Antibody variable-domain designs against general stress protein 39

The target was bacterial general stress protein 39, possibly a single domain of it. The binder, an antibody Fv, sat against a helix near the end of the target sequence and the loop and strand that follow. Both the structures and the effects on binding described here were computed, not measured.

Target sequence: MSLSALNEFNLDFFSLKGKNAIVTGGNSGLGQAFAVALAKAGANLFIPSFIMDKGETRELIEQQGVQVEFLQIDITEKGAPAKVIAQCVERFGSVDIFS

Starting design: VH: QVQLQESGPGLVAPSQSLSITCTVSGFSLTYAIINWVRQPPGKGLEWLGMILNEETIEYNSALKSRLSISKDNSKSQVFLKMNSLHTDDTARYYCARTGRDALAYWGQGTTLTVSS VL: DIVLTQSPASLSASVGETVTITCRASGNIDNLLAWYQQKQGKSPQLLVYYASKLADGVPSRFSGSGSGTQYSLKINSLQPDDFGSYYCQHSKQYPRTFGGGTKLEIK

The predicted pose of the binder on its target:
Amino acid sequence: MSLSALNEFNLDFFSLKGKNAIVTGGNSGLGQAFAVALAKAGANLFIPSFIMDKGETRELIEQQGVQVEFLQIDITEKGAPAKVIAQCVERFGSVDIFS
Amino acid sequence: QVQLQESGPGLVAPSQSLSITCTVSGFSLTYAIINWVRQPPGKGLEWLGMILNEETIEYNSALKSRLSISKDNSKSQVFLKMNSLHTDDTARYYCARTGRDALAYWGQGTTLTVSS
Amino acid sequence: DIVLTQSPASLSASVGETVTITCRASGNIDNLLAWYQQKQGKSPQLLVYYASKLADGVPSRFSGSGSGTQYSLKINSLQPDDFGSYYCQHSKQYPRTFGGGTKLEIK
């Protein structure tokens, strides 16, 4: 495939622009890498995590021009999954991607 | 494009029940919060309640005993029911979708008149 | 329930003036405050969220500020199209509540 043909291939087909993703534990390790990849594709990130972000993940994601919000929560607590969904919907208006 | 549209009976007698429908388009209702707000003629806004799902429904404290909110995701419809109507329930009724921790999208509203 | 007290209840000002509307909460709402504009006969529209963030398409002559229990909406260079009513609303907890409103009349 030539460089010219690749330039005509519109990456908007793979775009997640305007989509909202929940990435549990997305502020460290493999979760962070996944969250940043989704941000590079245009998704907004909602990141529930037991340990609050120290600023690194926020910076990495905001550099992509998307929104990110964090929730410090023990996901194993009763009712936590429902609270995560509700908070994401409050902040972003919808949920499109779960991880 | 996000759209909300209210429809209701227009005129209802006192002591009867109200049923207003909010029909939405441009988004899935499954993971959205829909709020109900009313405004009596010449007066301010009053938040009535919201629904996300069957586990997450909230109501105005003063009106809770008379209100019921439900939805049908497959029809893209949210329902407001209010029992034991009074003339004081005369108002324009709005539905609105939450976003940014606020009421980001509003319907045009529908007028309910409670009168004999 | 958190009670929001808006002031003034009504306000008259000339085109080009700067006006400020205040909203006081009965408890700390942590900047979870929105402002809405409602023109005569129309639905409310979101102007400001998170106390100070402008909603999409809102002119920069609008600005929100405040923290804790005290919040303000400022309108610089008042235009004829700014006539209408303004409401604050908190999202700190349920139930949500609105302030009583401020009617802005252009002289």
């Amino acid at each position: 495939m030539s460089l010219s043909a690749l330039n005509e291939f519109n990456l908007d087909f793979f775009s997640l622009k305007g989509k909202n993703a929940i990435v549990t534990g997305g502020n460290s390790g493999l979760g962070q890498a996944f969250a940043v990849a989704l941000a590079k594709a245009g998704a907004n990130l909602f990141i529930p995590s037991f340990i609050m972000d120290k600023g690194e993940t926020r910076e990495l994601i905001e550099q992509q021009g998307v929104q990110v919000e964090f929730l410090q929560i023990d996901i194993t607590e009763k009712g936590a999954p429902a609270k995560v969904i509700a908070q994401c919907v409050e902040r972003f208006g919808s949920v499109d991607i779960f991880s | 494009q996000v759209q909300l549209q209210e429809s209701g009976p227009g005129l209802v007698a006192p002591s009867q029940s109200l049923s207003i429908t909010c029909t939405v388009s441009g988004f899935s209702l499954t993971y959205a919060i829909i709020n109900w707000v009313r405004q009596p003629p010449g007066k301010g806004l009053e938040w009535l309640g919201m629904i996300l799902n069957e586990e997450t429904i909230e109501y105005n404290s003063a009106l809770k005993s008379r209100l019921s909110i439900s939805k049908d995701n497959s029809k893209s419809q949210v329902f407001l029911k209010m029992n034991s109507l009074h003339t004081d329930d005369t108002a324009r009724y709005y539905c609105a979708r939450t976003g940014r921790d606020a009421l980001a999208y509003w319907g045009q509203g529908t007028t309910l008149t409670v009168s004999s | 329930d958190i009670v929001l007290t808006q002031s003034p209840a009504s306000l008259s000002a000339s085109v080009g003036e700067t006006v400020t509307i205040t909203c006081r909460a009965s408890g700390n709402i942590d900047n979870l405050l929105a402002w809405y504009q409602q023109k005569q006969g129309k639905s409310p529209q979101l102007l400001v969220y998170y106390a100070s963030k402008l909603a999409d398409g809102v002119p920069s002559r609008f600005s929100g500020s405040g923290s804790g229990t005290q919040y303000s909406l400022k309108i610089n260079s008042l235009q004829p199209d700014d006539f209408g009513s303004y409401y604050c609303q908190h999202s700190k907890q349920y139930p949500r509540t609105f302030g009583g409103g401020t009617k802005l009349e252009i002289k």

Numbering is sequential along each chain. The site comprised target Ile85 to Phe92 in the helix, Gly93 to Val95 in the loop, and nearby strand residues, including Phe98. Each trial was compared with the baseline, the best design up to that point.

Trial 1 combined heavy-chain I33Y with light-chain Y50Q. Ile33, in CDR-H1, had packed against target Val89 and Glu90, while Tyr50, in CDR-L2, only grazed target Arg91. Together the changes were predicted to weaken binding greatly. No reliable pose emerged; the larger ring at heavy-chain 33 may have crowded the helix, but neither change was tested alone.

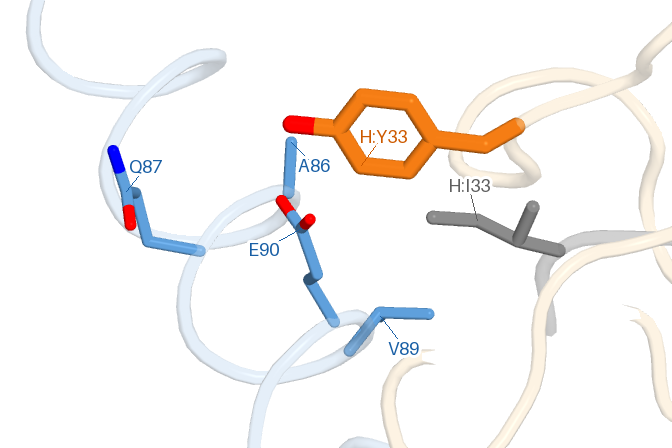
Heavy-chain I33Y beside target Val89 and Glu90, with the old side chain gray, the new one orange and target residues blue. Here and below, any dashes link polar atoms that lie close in one sampled model; only those that persist from model to model count as bonds in the text.

Trial 2 made heavy-chain T98E in CDR-H3, where threonine had rested against target Glu90. With this change, the modelled binder gripped the target less well. It adopted a different pose, with Glu98 hydrogen-bonded to target Gln87, perhaps because an acid was unwelcome beside Glu90.

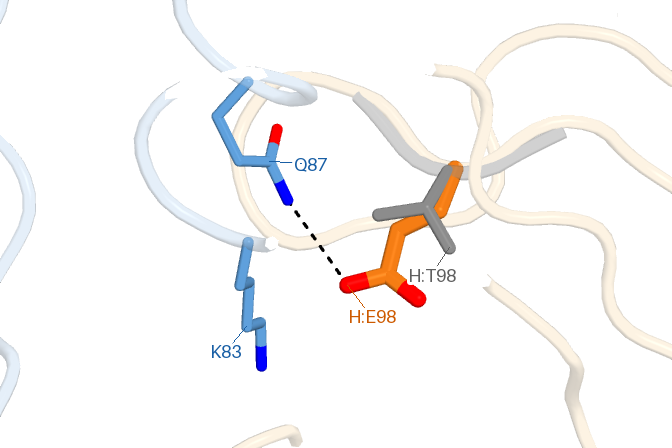
Heavy-chain T98E near target Lys83 and Gln87, with the old binder laid onto the new pose.

Trial 3 made heavy-chain L52K in CDR-H2, replacing a leucine that lay on target Ala86 and Val89. The change was predicted to disfavor complex formation strongly. The binder could not be placed with confidence, plausibly because a charged side chain suited this nonpolar patch poorly.

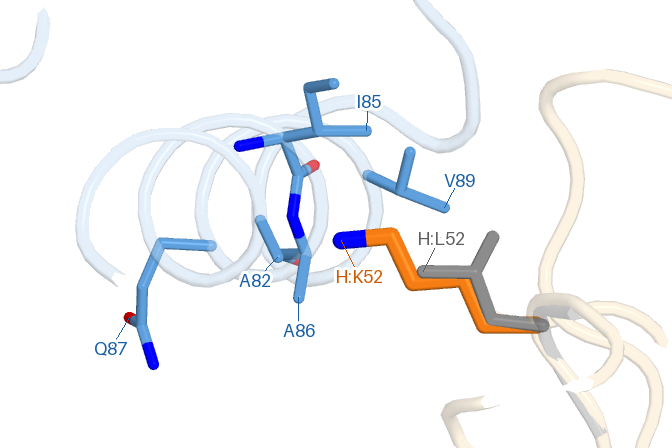
Heavy-chain L52K near target Ala86 and Val89, with the variant laid onto the earlier design's pose.

Trial 4 made heavy-chain Y31I in CDR-H1, where tyrosine had covered target Ile85, Val95 and Phe98. Predicted binding weakened sharply, and no dependable pose was found. Isoleucine, although hydrophobic, was probably too short to span the same patch.

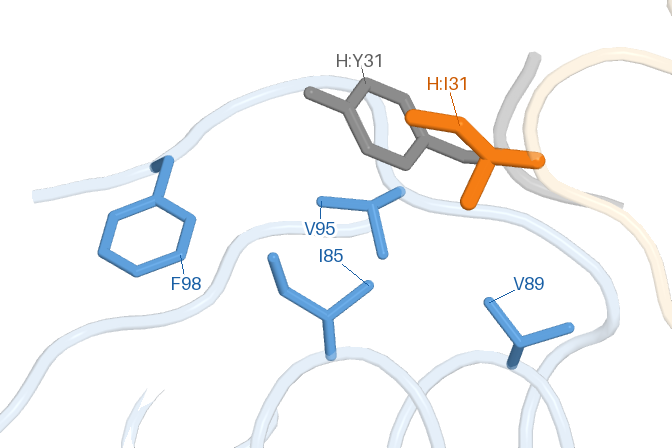
Heavy-chain Y31I near target Ile85, Val95 and Phe98.

Trial 5 made heavy-chain R100N in CDR-H3. The arginine had formed backbone-to-backbone hydrogen bonds with target Glu90 and Arg91. With R100N, the binder was predicted to grip better, and this design became the baseline. Asn100 kept the bond to Arg91, and heavy-chain Arg97 gained one to the backbone of target Gly93. Removing a bulky positive group near Arg91 may have let the loop settle.

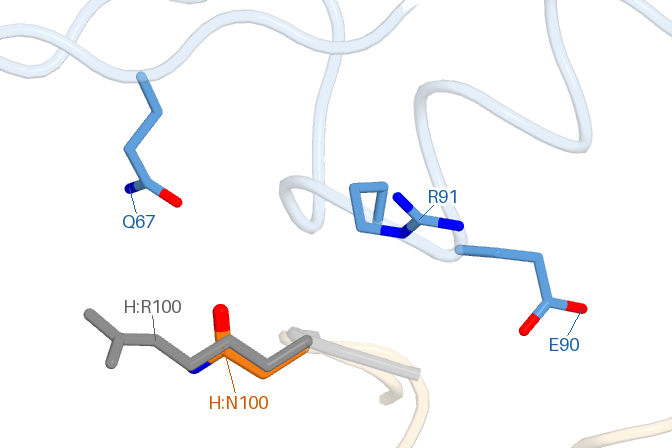
Heavy-chain R100N beside target Glu90 and Arg91.

Trial 6 made heavy-chain D101R, also in CDR-H3. The aspartate had a salt bridge to target Arg91 and a backbone hydrogen bond to target Glu90, but lay close to the like charge of Glu90. The change was computed to favor complex formation and was carried forward. Arg101 kept the backbone bond, packed on Glu90 and Arg91, formed a salt bridge with target Glu69 and hydrogen-bonded to target Gln87. Heavy-chain Asn100 also gained a hydrogen bond to Arg91. These gains apparently outweighed bringing two arginines together.

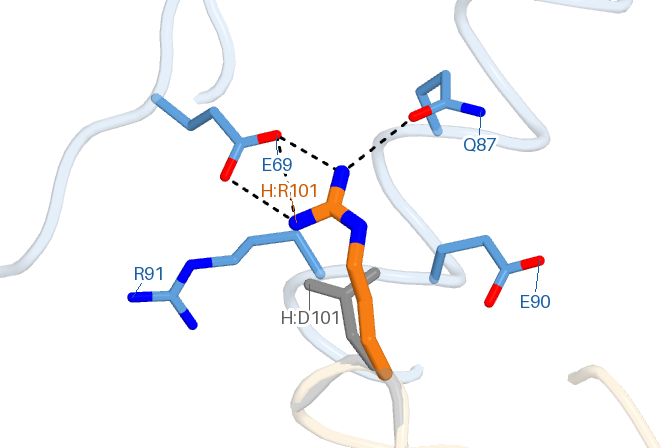
Heavy-chain D101R among target Glu69, Gln87, Glu90 and Arg91.

Trial 7 made heavy-chain Y31Q, removing the ring that lay on target Ile85, Val95 and Phe98. This was predicted to weaken binding greatly. Gln31 merely brushed the surface, heavy-chain Leu52 lost a contact it had acquired with target Ile85, and heavy-chain Asn100 lost a backbone bond to target Glu90. A flexible amide was probably a poor substitute for a broad aromatic face.

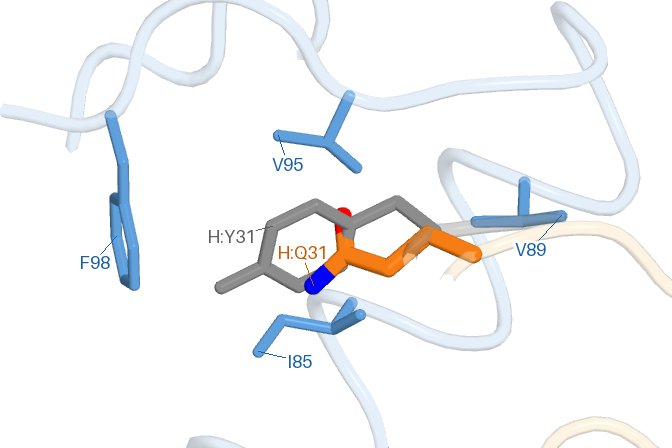
Heavy-chain Y31Q near target Ile85, Val95 and Phe98.

Trial 8 combined heavy-chain L52I with light-chain Y94L. Leu52 had packed on target Ile85, Ala86 and Val89, and Tyr94, in CDR-L3, had hydrogen-bonded to target Glu90. With both changes, the predicted grip was far poorer, and the pose was uncertain. Leucine could not supply the tyrosine's hydrogen bond, and isoleucine branches differently from leucine, so either change could have been responsible.

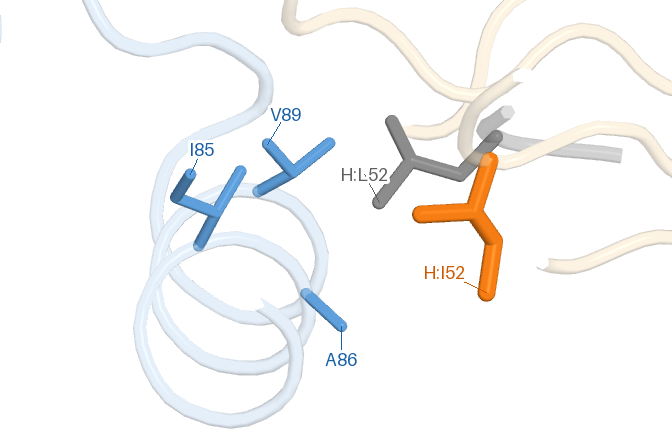
Heavy-chain L52I near target Ile85, Ala86 and Val89.

Trial 9 paired heavy-chain L52D with light-chain Y94N, altering the same contacts with the target's nonpolar helix face and Glu90. The pair was expected to disfavor complex formation strongly, and again no trustworthy pose resulted. Aspartate would put charge against nonpolar residues, and asparagine might fall short of Glu90; their effects were not separated.

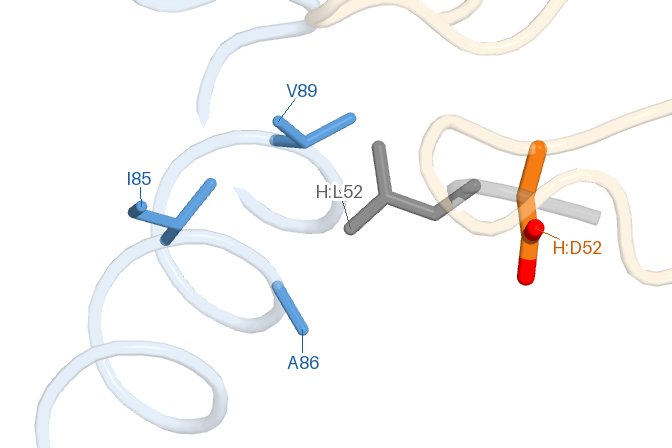
Heavy-chain L52D near target Ile85, Ala86 and Val89.

Trial 10 made heavy-chain R101E, replacing the arginine that engaged target Glu69, Gln87, Glu90 and Arg91. The change weakened predicted binding. Glu101 formed a salt bridge with Arg91 but lost Glu69 and Gln87, and heavy-chain Asn100 lost its backbone bond to Glu90. The new bridge seemingly could not offset these losses and the repulsion from Glu90.

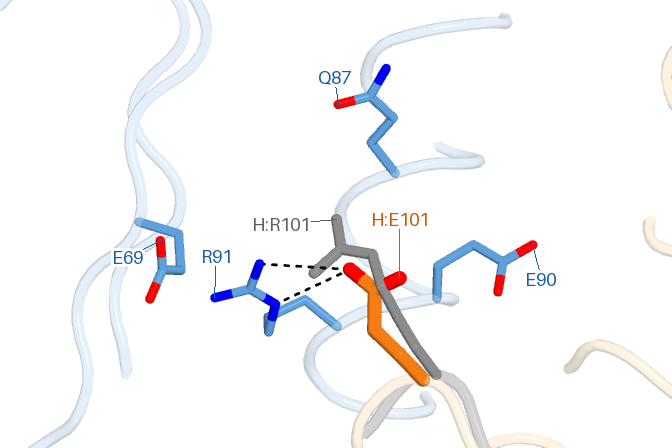
Heavy-chain R101E among target Glu69, Gln87, Glu90 and Arg91.

Trial 11 made heavy-chain R101I at the same position between target Glu69, Gln87, Glu90 and Arg91. The modelled binder gripped far less well. Ile101 retained only the backbone bond to Glu90, and heavy-chain Leu52, Arg97 and Asn100 each lost a contact. A branched, nonpolar side chain in these polar surroundings may have disturbed the wider interface.

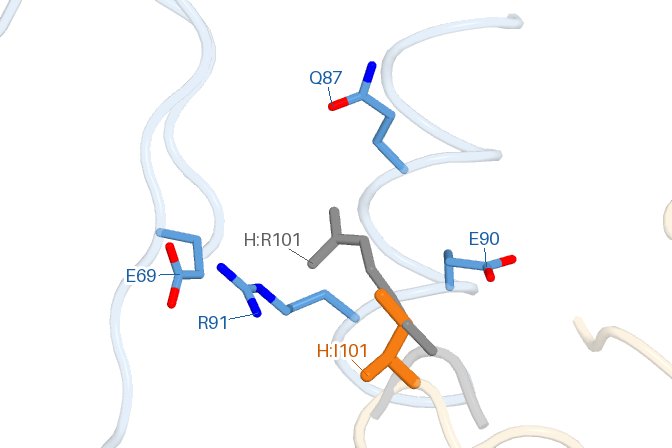
Heavy-chain R101I among target Glu69, Gln87, Glu90 and Arg91.

Trial 12 combined heavy-chain G99V with light-chain R96K. Gly99, in CDR-H3, had lightly touched target Glu90, Arg91 and Gly93, and Arg96, in CDR-L3, had formed a salt bridge with Glu90. The pair was predicted to favor complex formation, and both changes entered the baseline. Lys96 preserved the bridge, Val99 added only a faint contact with target Phe92, and light-chain Tyr50 lost a hydrogen bond to Arg91. These contacts did not explain the gain, and neither change could be credited alone.

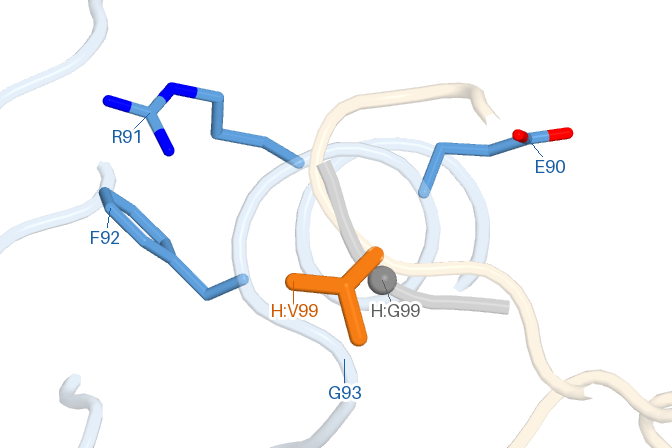
Heavy-chain G99V beside target Glu90, Arg91, Phe92 and Gly93.

Trial 13 made heavy-chain R101D, restoring the original residue in place of the arginine that contacted target Glu69, Gln87 and Glu90. This was computed to weaken binding. Asp101 kept only the backbone bond and sat near the negative charge of Glu90. Heavy-chain Val99 now packed on target Gly93, but heavy-chain Asn100 lost a hydrogen bond to target Arg91. Both the shorter reach and the reversed charge probably contributed.

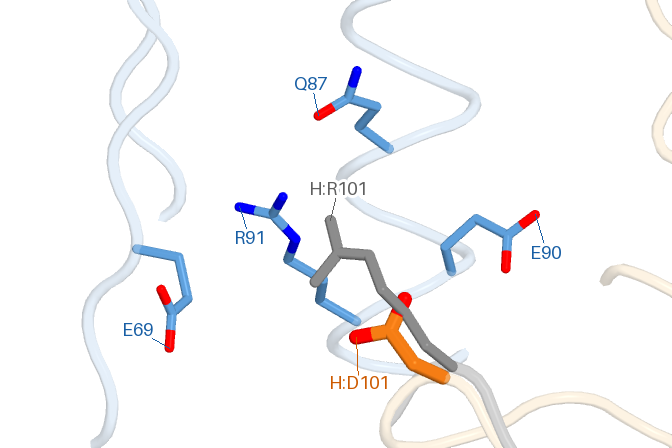
Heavy-chain R101D among target Glu69, Gln87, Glu90 and Arg91.

Trial 14 made heavy-chain R101A, trimming away the side chain that reached target Glu69 and Gln87 and lay along Glu90. With alanine, the predicted grip was poorer, and only the backbone bond to Glu90 remained at this position. Since alanine brought no repulsion, arginine's own contacts appeared to matter.

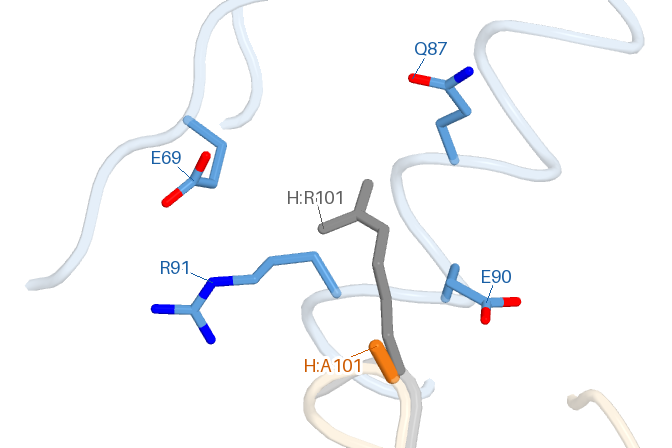
Heavy-chain R101A among target Glu69, Gln87, Glu90 and Arg91.

Trial 15 made heavy-chain Y31R, replacing the tyrosine over target Ile85, Val95 and Phe98. The change was predicted to disfavor complex formation strongly. Arg31 only skimmed target Val89 and the loop from Gly93 to Val95, suggesting that length could not stand in for nonpolar packing.

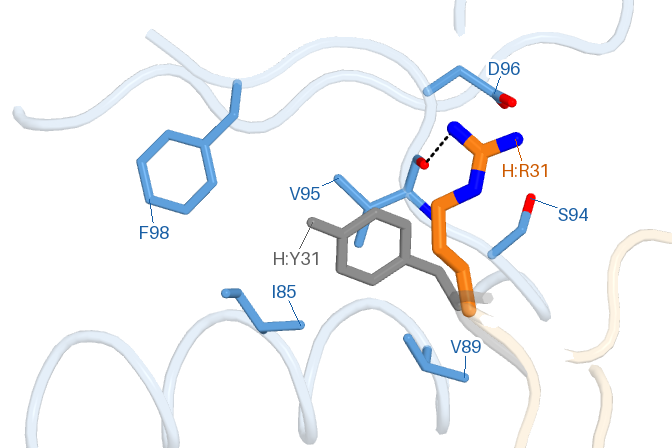
Heavy-chain Y31R near target Ile85, Val89, Val95 and Phe98.

Trial 16 combined heavy-chain Y31I and N100D. Tyr31 had packed on target Ile85, Val95 and Phe98; Asn100 had backbone bonds to target Glu90 and Arg91 and a further hydrogen bond to Arg91. Together the changes weakened predicted binding. Ile31 reached Val95 and Phe98 but not Ile85, while Asp100 kept both backbone bonds and formed a salt bridge with Arg91. The reduced packing was a plausible cause, although N100D was never tested alone.

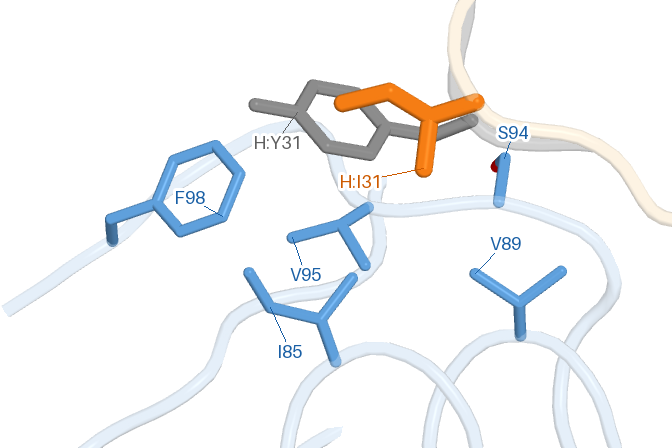
Heavy-chain Y31I near target Ile85, Val95 and Phe98.

The best design was that of trial 12, carrying heavy-chain G99V, R100N and D101R and light-chain R96K. Its interface was modelled with confidence, and it was predicted to bind far better than the starting design.

Final design: VH: QVQLQESGPGLVAPSQSLSITCTVSGFSLTYAIINWVRQPPGKGLEWLGMILNEETIEYNSALKSRLSISKDNSKSQVFLKMNSLHTDDTARYYCARTVNRALAYWGQGTTLTVSS VL: DIVLTQSPASLSASVGETVTITCRASGNIDNLLAWYQQKQGKSPQLLVYYASKLADGVPSRFSGSGSGTQYSLKINSLQPDDFGSYYCQHSKQYPKTFGGGTKLEIK

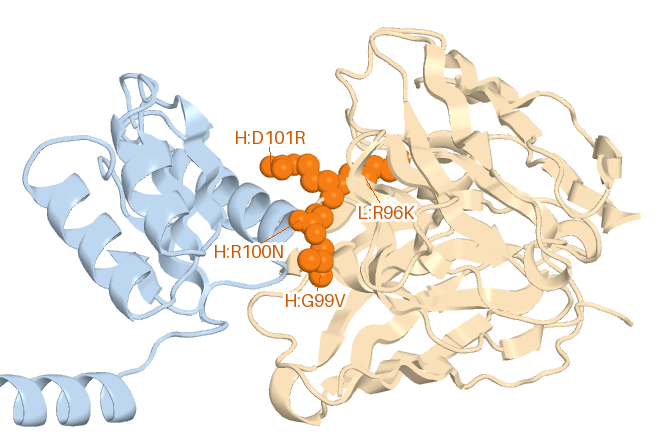
The whole final complex, with the target pale blue, the binder pale orange and side chains that differ from the start as orange spheres.

Overall, the predictions favored a binder that covered the target's nonpolar patch and surrounded its Glu90 with polar partners. On the patch, they favored tyrosine at heavy-chain 31, over target Ile85, Val95 and Phe98, and leucine at heavy-chain 52, against target Ile85, Ala86 and Val89. Heavy-chain Ile33 and Thr98 packed on Glu90, while light-chain Tyr94 and a positive residue at light-chain 96 met its charge, although Ile33, Tyr94 and position 96 were varied only in pairs. In CDR-H3, the predictions preferred asparagine to arginine at 100, beside target Arg91, and arginine at 101, reaching target Glu69 and Gln87. They argued against smaller or charged replacements at heavy-chain 31, charge at 52, acids at 98 or 101, and nonpolar side chains at 101.